The site on the Tram-like protein from Campylobacter posed a problem of mixed chemistry. Nonpolar side chains from a helix, strands and loops lay among lysines and exposed backbone groups, so a binder had to cover greasy surface without stranding the polar atoms beside it. The binder was a 119-residue nanobody, numbered here sequentially along the chain, as is the target.

Target sequence: MIKILEQTIKALKLNLKPYDLSMLTRKKSYICAKDQNNILFMYTGKTKFLMKDALFLENLAQQININNKYFFSMASLCSKAKNHLEMKGFNIYVAL

Starting design: QWQLVESGGGLVQAGGSLRLSCTASGFTFSDYLMGWYRQTAGNEREWVAFIVTDGGTEYADSVKGRFTISRDNAKNTVYLQMNSLKPEDTAVYYCAAQKIENRRLNSYWGQGTPVTVSS

Predicted complex (target, then binder):
């Protein structure tokens, strides 16, 4: 598990375990941890997170179907994508 | 009032080295994830390296094996040792301090220090 993901989980006062996304996507720019009720996705890509990426993440989260959703982006996040994910119940954190 | 002050940037030839420093004040440094970002003209800031509160490190693929991030909590300072520099490393480098507190992300940013790598 990437060290930044571990620190984020701790800061949120959660106890999440790593979840391997390789069965659901070929994309390498996401890492994930979850438990019964909480899921955290982290975007580790360098390119700006756009609306197309938000739609992809929403679909991925629906396949896993966990109620409390967290998203941490290491890259900048366009306003349209941010608003979309917030409307879909994601708690959003952006490093930039 | 908080402050982050970067130093150590400058002009260097390709293959050379630089060490960036960032000294913090006005907040509890040891509680913060420290990181370095860089930005070229017309582009978004991109992350370069992070060091978490207990010393764990992460690097962008483009700098792995060449750059080393470290921190000295006693001096409230984070460092970026940049070796084997390439012209594509030319950018303004920013120090950042980040902490999630009360379900909010607190972020502090330095003013940036320019690095130019000539061929």
């Amino acid at each position: 598990m990437i060290k930044i993901l571990e620190q984020t989980i701790k800061a949120l006062k959660l106890n999440l375990k790593p979840y391997d996304l390789s069965m659901l996507t070929r994309k390498k720019s996401y890492i994930c941890a979850k438990d019964q009720n909480n899921i955290l996705f982290m975007y580790t890509g360098k390119t700006k997170f756009l609306m197309k990426d938000a739609l992809f993440l929403e679909n991925l989260a629906q396949q896993i179907n966990i109620n409390n959703k967290y998203f941490f982006s290491m890259a900048s996040l366009c306003s349209k994508a941010k608003n979309h994910l917030e409307m879909k119940g994601f708690n959003i954190y952006v490093a930039l | 009032q908080w402050q982050l002050v970067e130093s150590g940037g400058g002009l260097v030839q390709a293959g050379g080295s630089l060490r960036l420093s960032c000294t913090a004040s006005g907040f509890t440094f040891s509680d913060y994830l420290m990181g370095w970002y860089r930005q070229t003209a017309g582009n978004e800031r991109e992350w370069v390296a992070f060091i978490v509160t207990d010393g764990g490190t992460e690097y962008a693929d483009s700098v792995k094996g060449r750059f080393t991030i470290s921190r000295d909590n006693a001096k409230n300072t984070v460092y970026l040792q940049m070796n084997s520099l390439k012209p594509e490393d030319t950018a303004v480098y920013y120090c950042a301090a980040q902490k999630i507190e009360n379900r909010r992300l607190n972020s502090y940013w330095g003013q940036g220090t320019p690095v130019t790598v000539s061929s």

In the starting complex, the binder's CDR1 and CDR2 met the target's N-terminal helix, CDR3 reached its strands and C-terminal tail, and framework residues lay against its loops. All structures and binding outcomes described here were computed predictions, not measurements.

The first round tested T53V in CDR2, where the binder's Thr53 rested against target Gln7 and hydrogen-bonded to it through the backbone. With valine in place, the binder was predicted to bind about as well as before, and the start remained the working design. Val53 kept both contacts, although binder Trp47 lost its hydrogen bond to the backbone of target Thr44. The threonine hydroxyl therefore seemed dispensable at this stage.

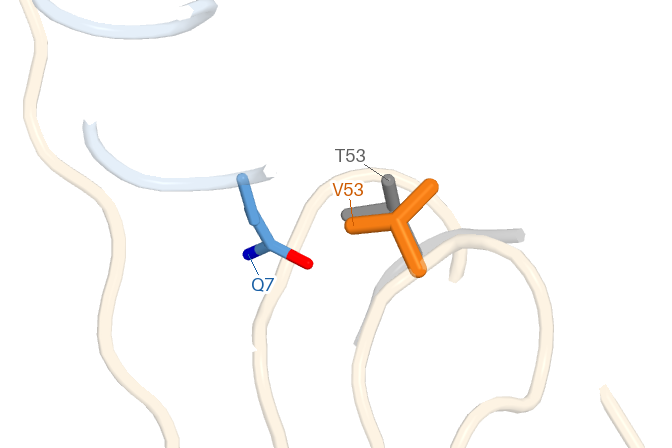
T53V beside target Gln7, with the old side chain in gray, the new one in orange and target residues in blue. Here and below, any dashes link polar atoms that lie close in one sampled model; the description keeps to bonds found in a majority of the models.

T53Y replaced the same threonine, next to target Gln7, with an aromatic residue. It made for a far worse predicted binder and was dropped. No reliable pose emerged, but since valine had been tolerated, the bulk of the ring was a plausible cause.

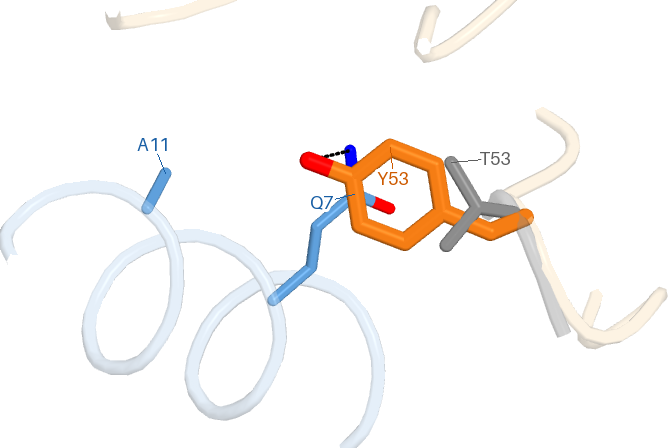
T53Y with target Gln7 and Ala11.

L33M changed a CDR1 leucine that lay against target Ile4 and Gln7. The calculations indicated that it favored complex formation, and it entered the working design. Met33 touched only Ile4, and the bond from binder Trp47 to target Thr44 disappeared, so the contacts did not explain the gain. The flexible, unbranched methionine may simply have fitted the helix more comfortably.

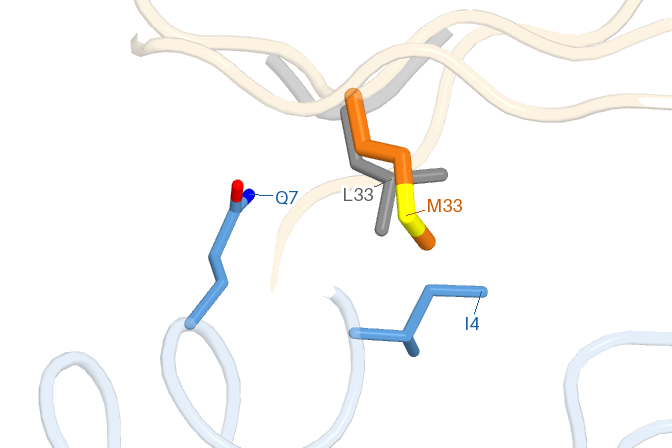
L33M with target Ile4 and Gln7.

V52F+R103G altered two binder loops. Val52 in CDR2 sat against target Lys3, Ile4 and Gln7, while Arg103 in CDR3 grazed target Tyr70 and Tyr93. The variant was modelled as a much weaker binder than the working design and could not be placed with confidence. Phenylalanine may have crowded the helix, or glycine loosened CDR3, but the effects could not be separated.

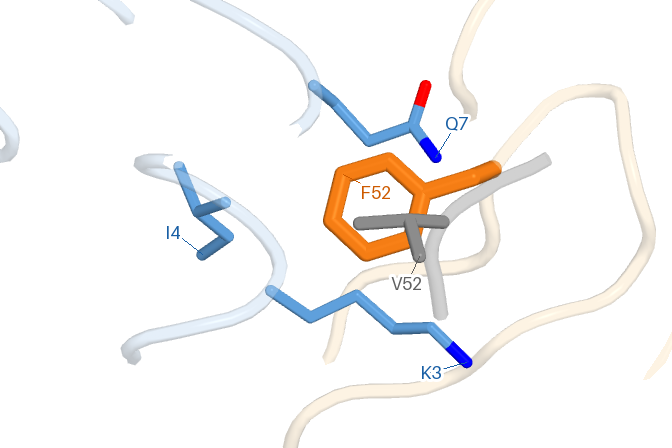
V52F with target Lys3, Ile4 and Gln7.

V52Y changed only the valine nestled among target Lys3, Ile4 and Gln7. With tyrosine there, the binder was expected to bind far worse. Its pose was too uncertain for contacts to be read, but an aromatic ring at this position was enough to do the damage, perhaps for lack of room.

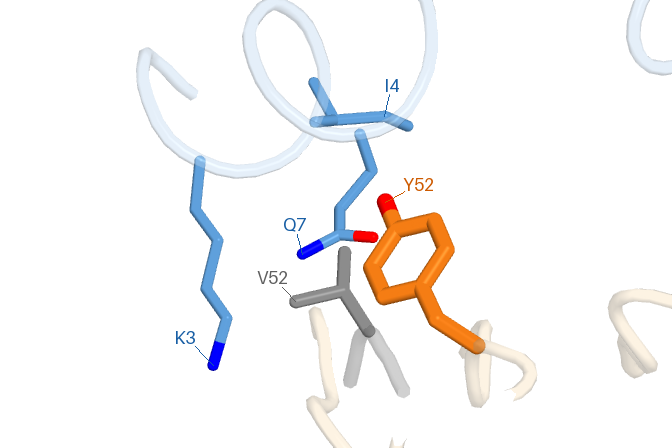
V52Y with target Lys3, Ile4 and Gln7.

I100L+R103Y fell within CDR3, where Ile100 bridged the target's helix at Thr8 and Ala11 and its strands at Phe72 and Tyr93, and Arg103 brushed target Tyr70 and Tyr93. The pair made for a far poorer binder in the prediction, with no dependable pose. Leucine branches differently from isoleucine and might have spoiled a close fit, though the new tyrosine could equally have been responsible.

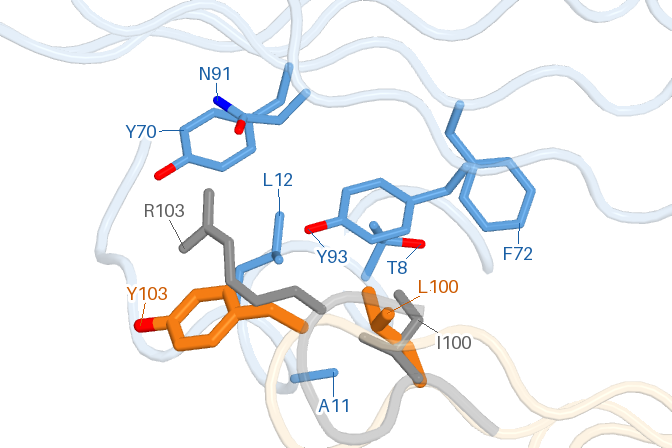
I100L+R103Y with target Thr8, Ala11, Leu12, Tyr70, Phe72, Asn91 and Tyr93.

M33N put a short amide in place of the binder methionine that touched target Ile4. The calculations indicated that it strongly disfavored complex formation, and Met33 stayed. No trustworthy pose was obtained. An isoleucine side chain offers an amide no hydrogen bonds, so asparagine would probably have shed water for little return.

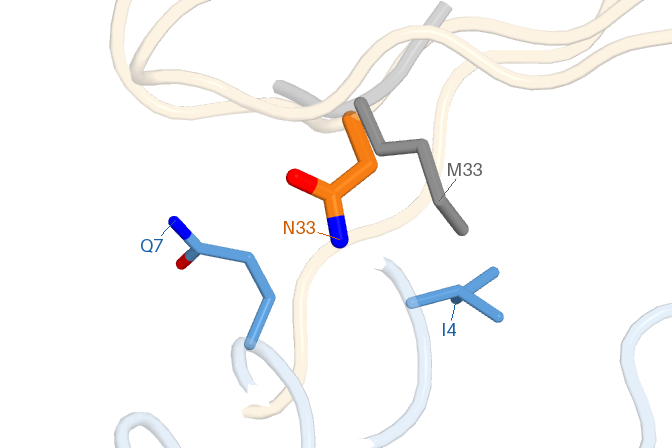
M33N with target Ile4 and Gln7.

V52P returned to the binder valine facing target Lys3, Ile4 and Gln7. This variant was predicted to be much weaker than the working design, and its placement was unresolved. Proline is small and nonpolar too, but it restricts the backbone and removes an amide hydrogen, which may have distorted CDR2.

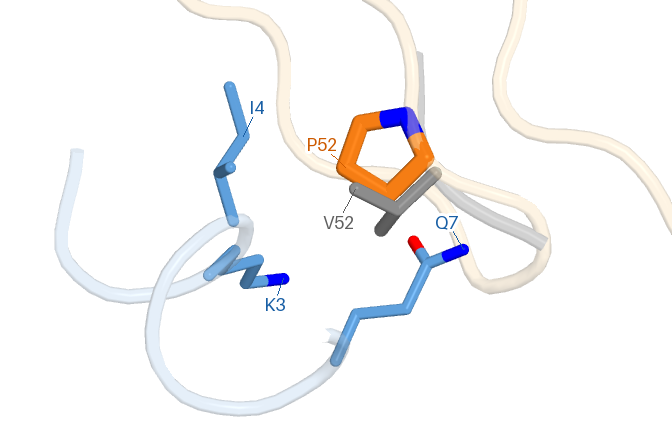
V52P with target Lys3, Ile4 and Gln7.

V52S offered the same three target residues a small hydroxyl side chain in place of valine. With serine installed, computed binding was far worse, again without a credible pose. Excess bulk could not explain this loss. Together, the substitutions suggested that the position needed valine's combination of compact size, nonpolar surface and backbone preference.

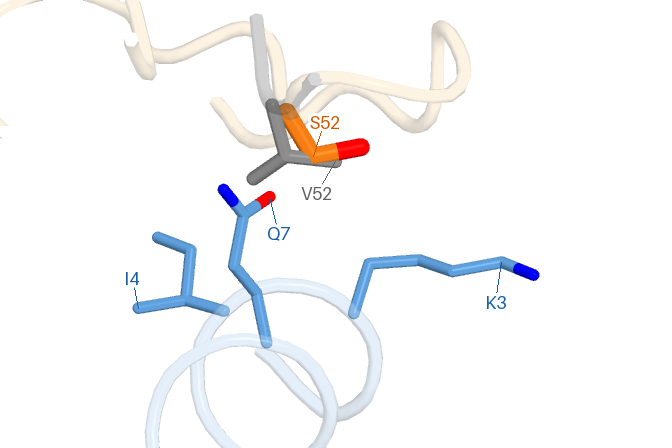
V52S with target Lys3, Ile4 and Gln7.

G56R added a long, positive side chain where a CDR2 glycine had scarcely reached target Lys3. It made for a worse predicted binder and was set aside. Arg56 lay along Lys3 and formed a salt bridge with target Glu6, while binder Leu105 lost contact with target Phe72. The salt bridge may have been too little to offset that loss, the lysine's nearby charge or the removal of glycine's backbone freedom.

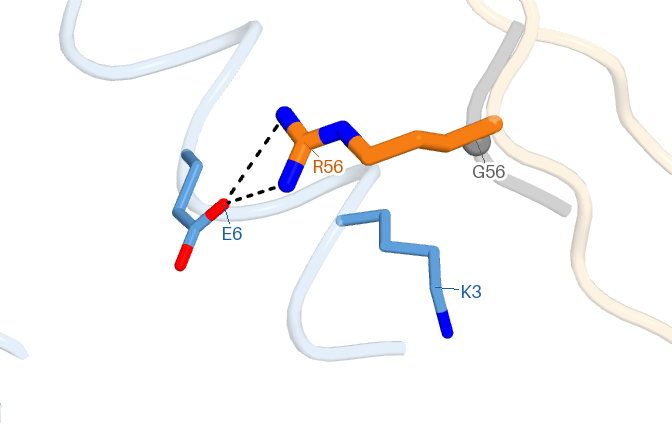
G56R with target Lys3 and Glu6.

D54S+Q98V paired mutations in CDR2 and CDR3. Binder Asp54 had no lasting target contact, whereas Gln98 touched target Ala95 and hydrogen-bonded to its backbone. The calculations indicated that the pair strongly favored complex formation, and both mutations joined Met33 in the working design.

Ser54 also lacked a lasting contact, and Val98 only skimmed Ala95. Elsewhere, binder Tyr37 and Trp47 gained hydrogen bonds to the backbones of target Met74 and Thr44, respectively, while binder Ile100 left target Thr8. A shorter residue at position 98 may have let the framework settle closer, but removing the charge at 54 could also have mattered, and neither was tested alone.

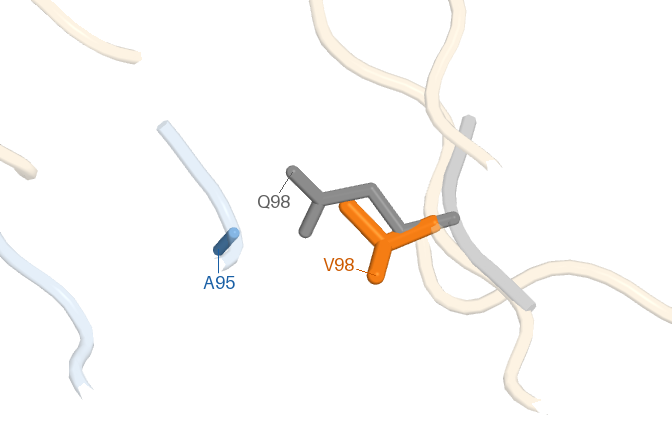
Q98V with target Ala95.

T53D replaced a binder threonine that now made a side-chain hydrogen bond to target Gln7, in addition to its packing and backbone bond. The variant was modelled as weaker than the working design. Asp53 retained the packing and backbone bond but lost the side-chain bond, and binder Glu44 lost its hydrogen bond to target Ser76. Since valine had earlier done without a hydroxyl, the likelier costs were a partly buried charge or the loss of threonine's branched shape.

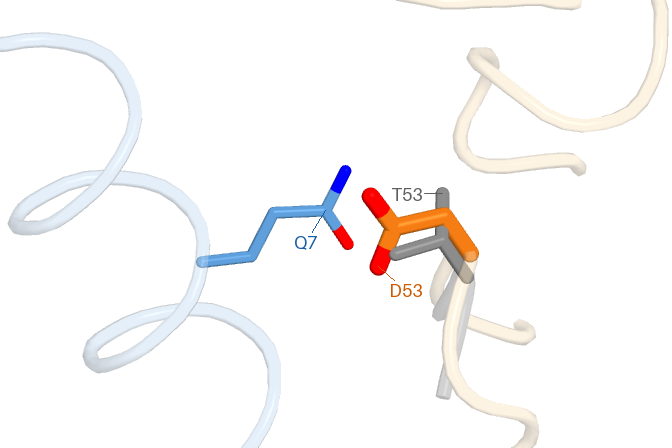
T53D with target Gln7.

E58D shortened a CDR2 glutamate that hydrogen-bonded to the backbones of target Met1, Ile2 and Lys3 and leaned on Met1, Lys3 and Ile4. With aspartate in place, the binder was predicted to bind better, and the mutation was carried forward. Asp58 preserved those contacts and added a bond to the backbone of Ile4.

The first turn of a helix exposes unpaired amide hydrogens and carries partial positive charge, and the shorter acid probably capped it more neatly. Other contacts appeared as well: binder Met33 reached target Gln7, binder Ile100 regained target Thr8, and binder Ser107 hydrogen-bonded to the backbone of target Ala95.

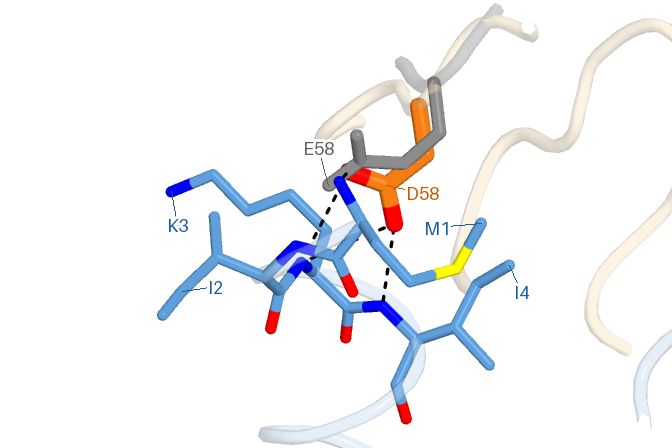
E58D with target Met1, Ile2, Lys3 and Ile4.

E101V removed the charge from a CDR3 residue that had no persistent contact with the target. It made for an essentially unchanged binder in the prediction and was not adopted. Val101 was similarly disengaged, which probably explained the indifference. Binder Arg103 gained a hydrogen bond to target Asn91 without evident benefit.

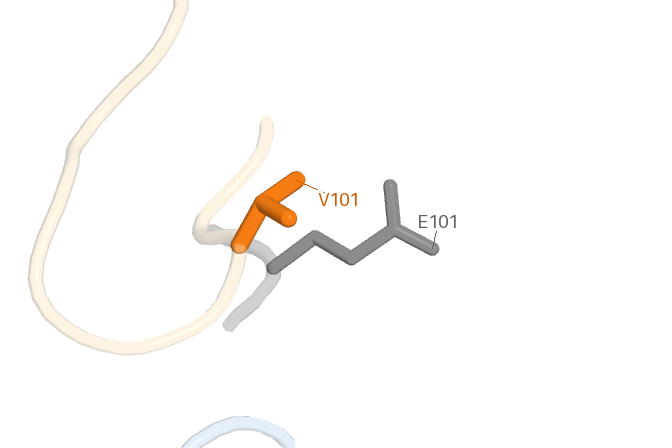
E101V, with no target residue near enough to be drawn.

V52Y+V98F exchanged two binder valines for aromatics, the first seated against target Lys3, Ile4 and Gln7 and the second just reaching target Ala95. The calculations indicated that the combination strongly disfavored complex formation, and they gave no reliable pose. V52Y alone had already caused a large loss, so little could be inferred about Phe98.

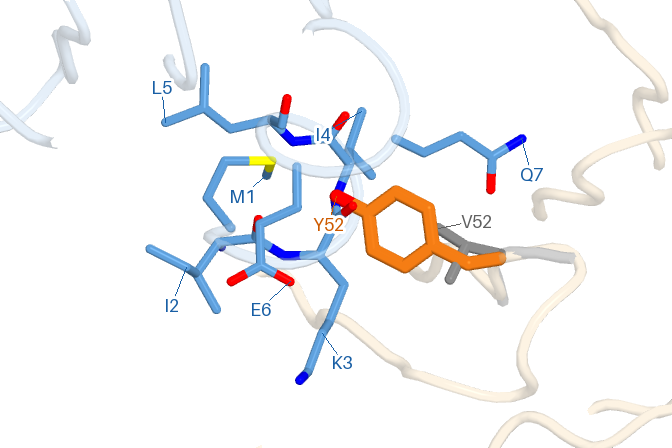
V52Y, with the variant laid onto the earlier design's pose, beside target residues Met1 through Gln7.

M33N+N106R changed the binder methionine now touching target Ile4 and Gln7, along with a CDR3 asparagine that had no stable target contact. The variant was predicted to be far weaker than the working design, and its position on the target was uncertain. The earlier result for M33N could account for this, leaving the effect of Arg106 unknown.

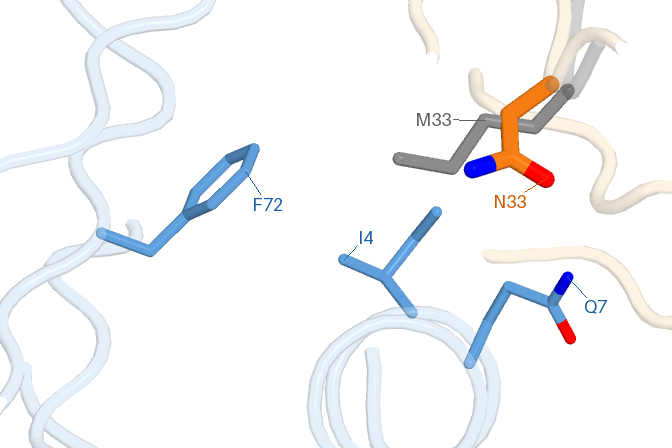
M33N with target Ile4, Gln7 and Phe72.

F50M+R103V altered Phe50 in CDR2, which spanned target Ile4 and Met74, and Arg103 in CDR3, which by then hydrogen-bonded to target Tyr70 and, through its own backbone, to target Tyr93. With both mutations, the binder was expected to bind far worse. Met50 kept Ile4 but lost Met74, and Val103 made neither bond, merely brushing Tyr93.

Binder Glu46 also parted from target Lys46, and binder Trp47 and Ser107 lost their bonds to the target backbone. The interface appeared to have loosened broadly, although the blame could not be divided between the mutations.

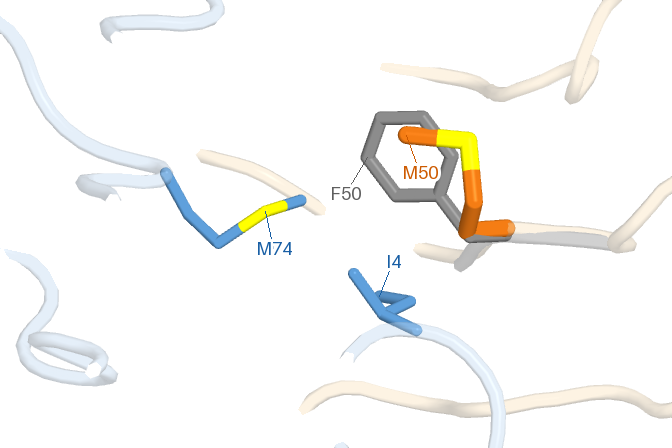
F50M with target Ile4 and Met74.

M33Q substituted an amide of about methionine's length at the binder's contact with target Ile4 and Gln7. It made for a far worse modelled binder, with no convincing pose. Both amides had now fared badly where leucine and methionine served, which pointed to polarity more than reach as the problem.

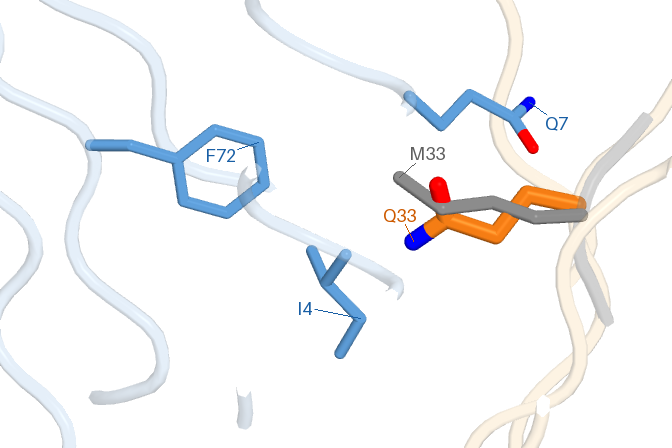
M33Q, with the variant laid onto the earlier design's pose, beside target Ile4, Gln7 and Phe72.

S107T added a methyl group to the CDR3 serine that hydrogen-bonded to the backbone of target Ala95. The calculations indicated that it strongly disfavored complex formation, and serine was retained. Thr107 lost the bond and hardly met Ala95, while binder Trp109 lost both its packing and its hydrogen bond with that residue. The extra branch probably kept the target's tail from lying close.

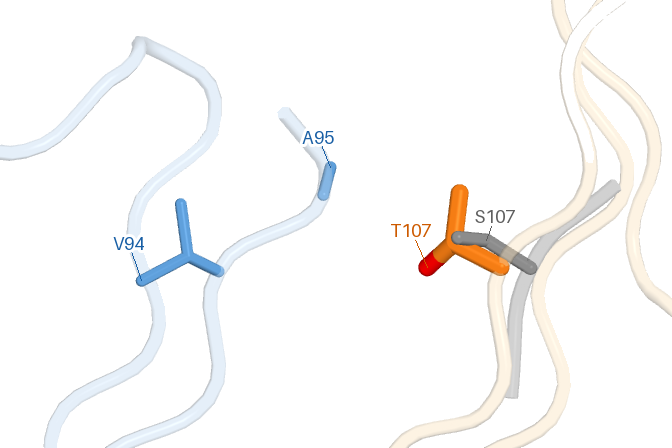
S107T with target Val94 and Ala95.

The highest-ranked variant in the series carried L33M+D54S+E58D+Q98V and was predicted to bind far better than the start, with a confidently modelled interface.

Final design: QWQLVESGGGLVQAGGSLRLSCTASGFTFSDYMMGWYRQTAGNEREWVAFIVTSGGTDYADSVKGRFTISRDNAKNTVYLQMNSLKPEDTAVYYCAAVKIENRRLNSYWGQGTPVTVSS

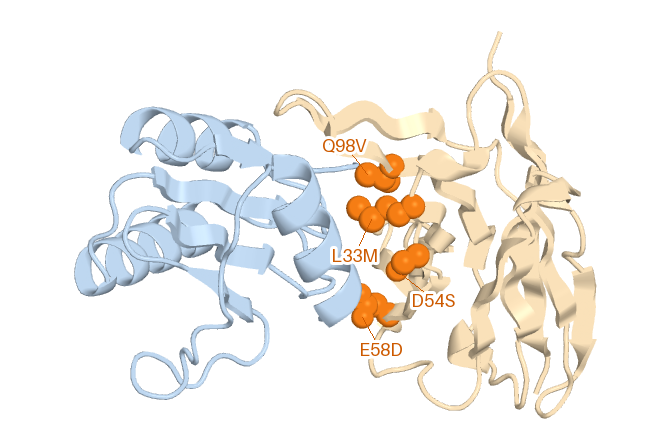
The whole final complex, with the target in pale blue, the binder in pale orange and side chains that differ from the start as orange spheres.

Along the target's helix, the predictions favored a closely fitted, largely nonpolar binder surface: methionine at 33, valine at 52 and a small, branched, uncharged residue at 53, with aspartate at 58 capping the first turn. Binder Phe50 and Ile100 linked that helix to neighboring nonpolar target surface, and Arg103 bonded to the strand tyrosines, though none of these three was varied alone. At the target's tail, serine was favored at binder position 107, while Ser54 and Val98 were supported only as a pair. Binder Tyr37, Trp47, Leu105 and Trp109 supplied further packing or hydrogen bonds but were never mutated.

The predictions disfavored amides at binder position 33, tyrosine, proline or serine at 52, a large ring or an acid at 53, arginine at 56 and extra branching at 107. Overall, they favored side chains that fitted the target's nonpolar patches while leaving its exposed backbone within reach of hydrogen bonds.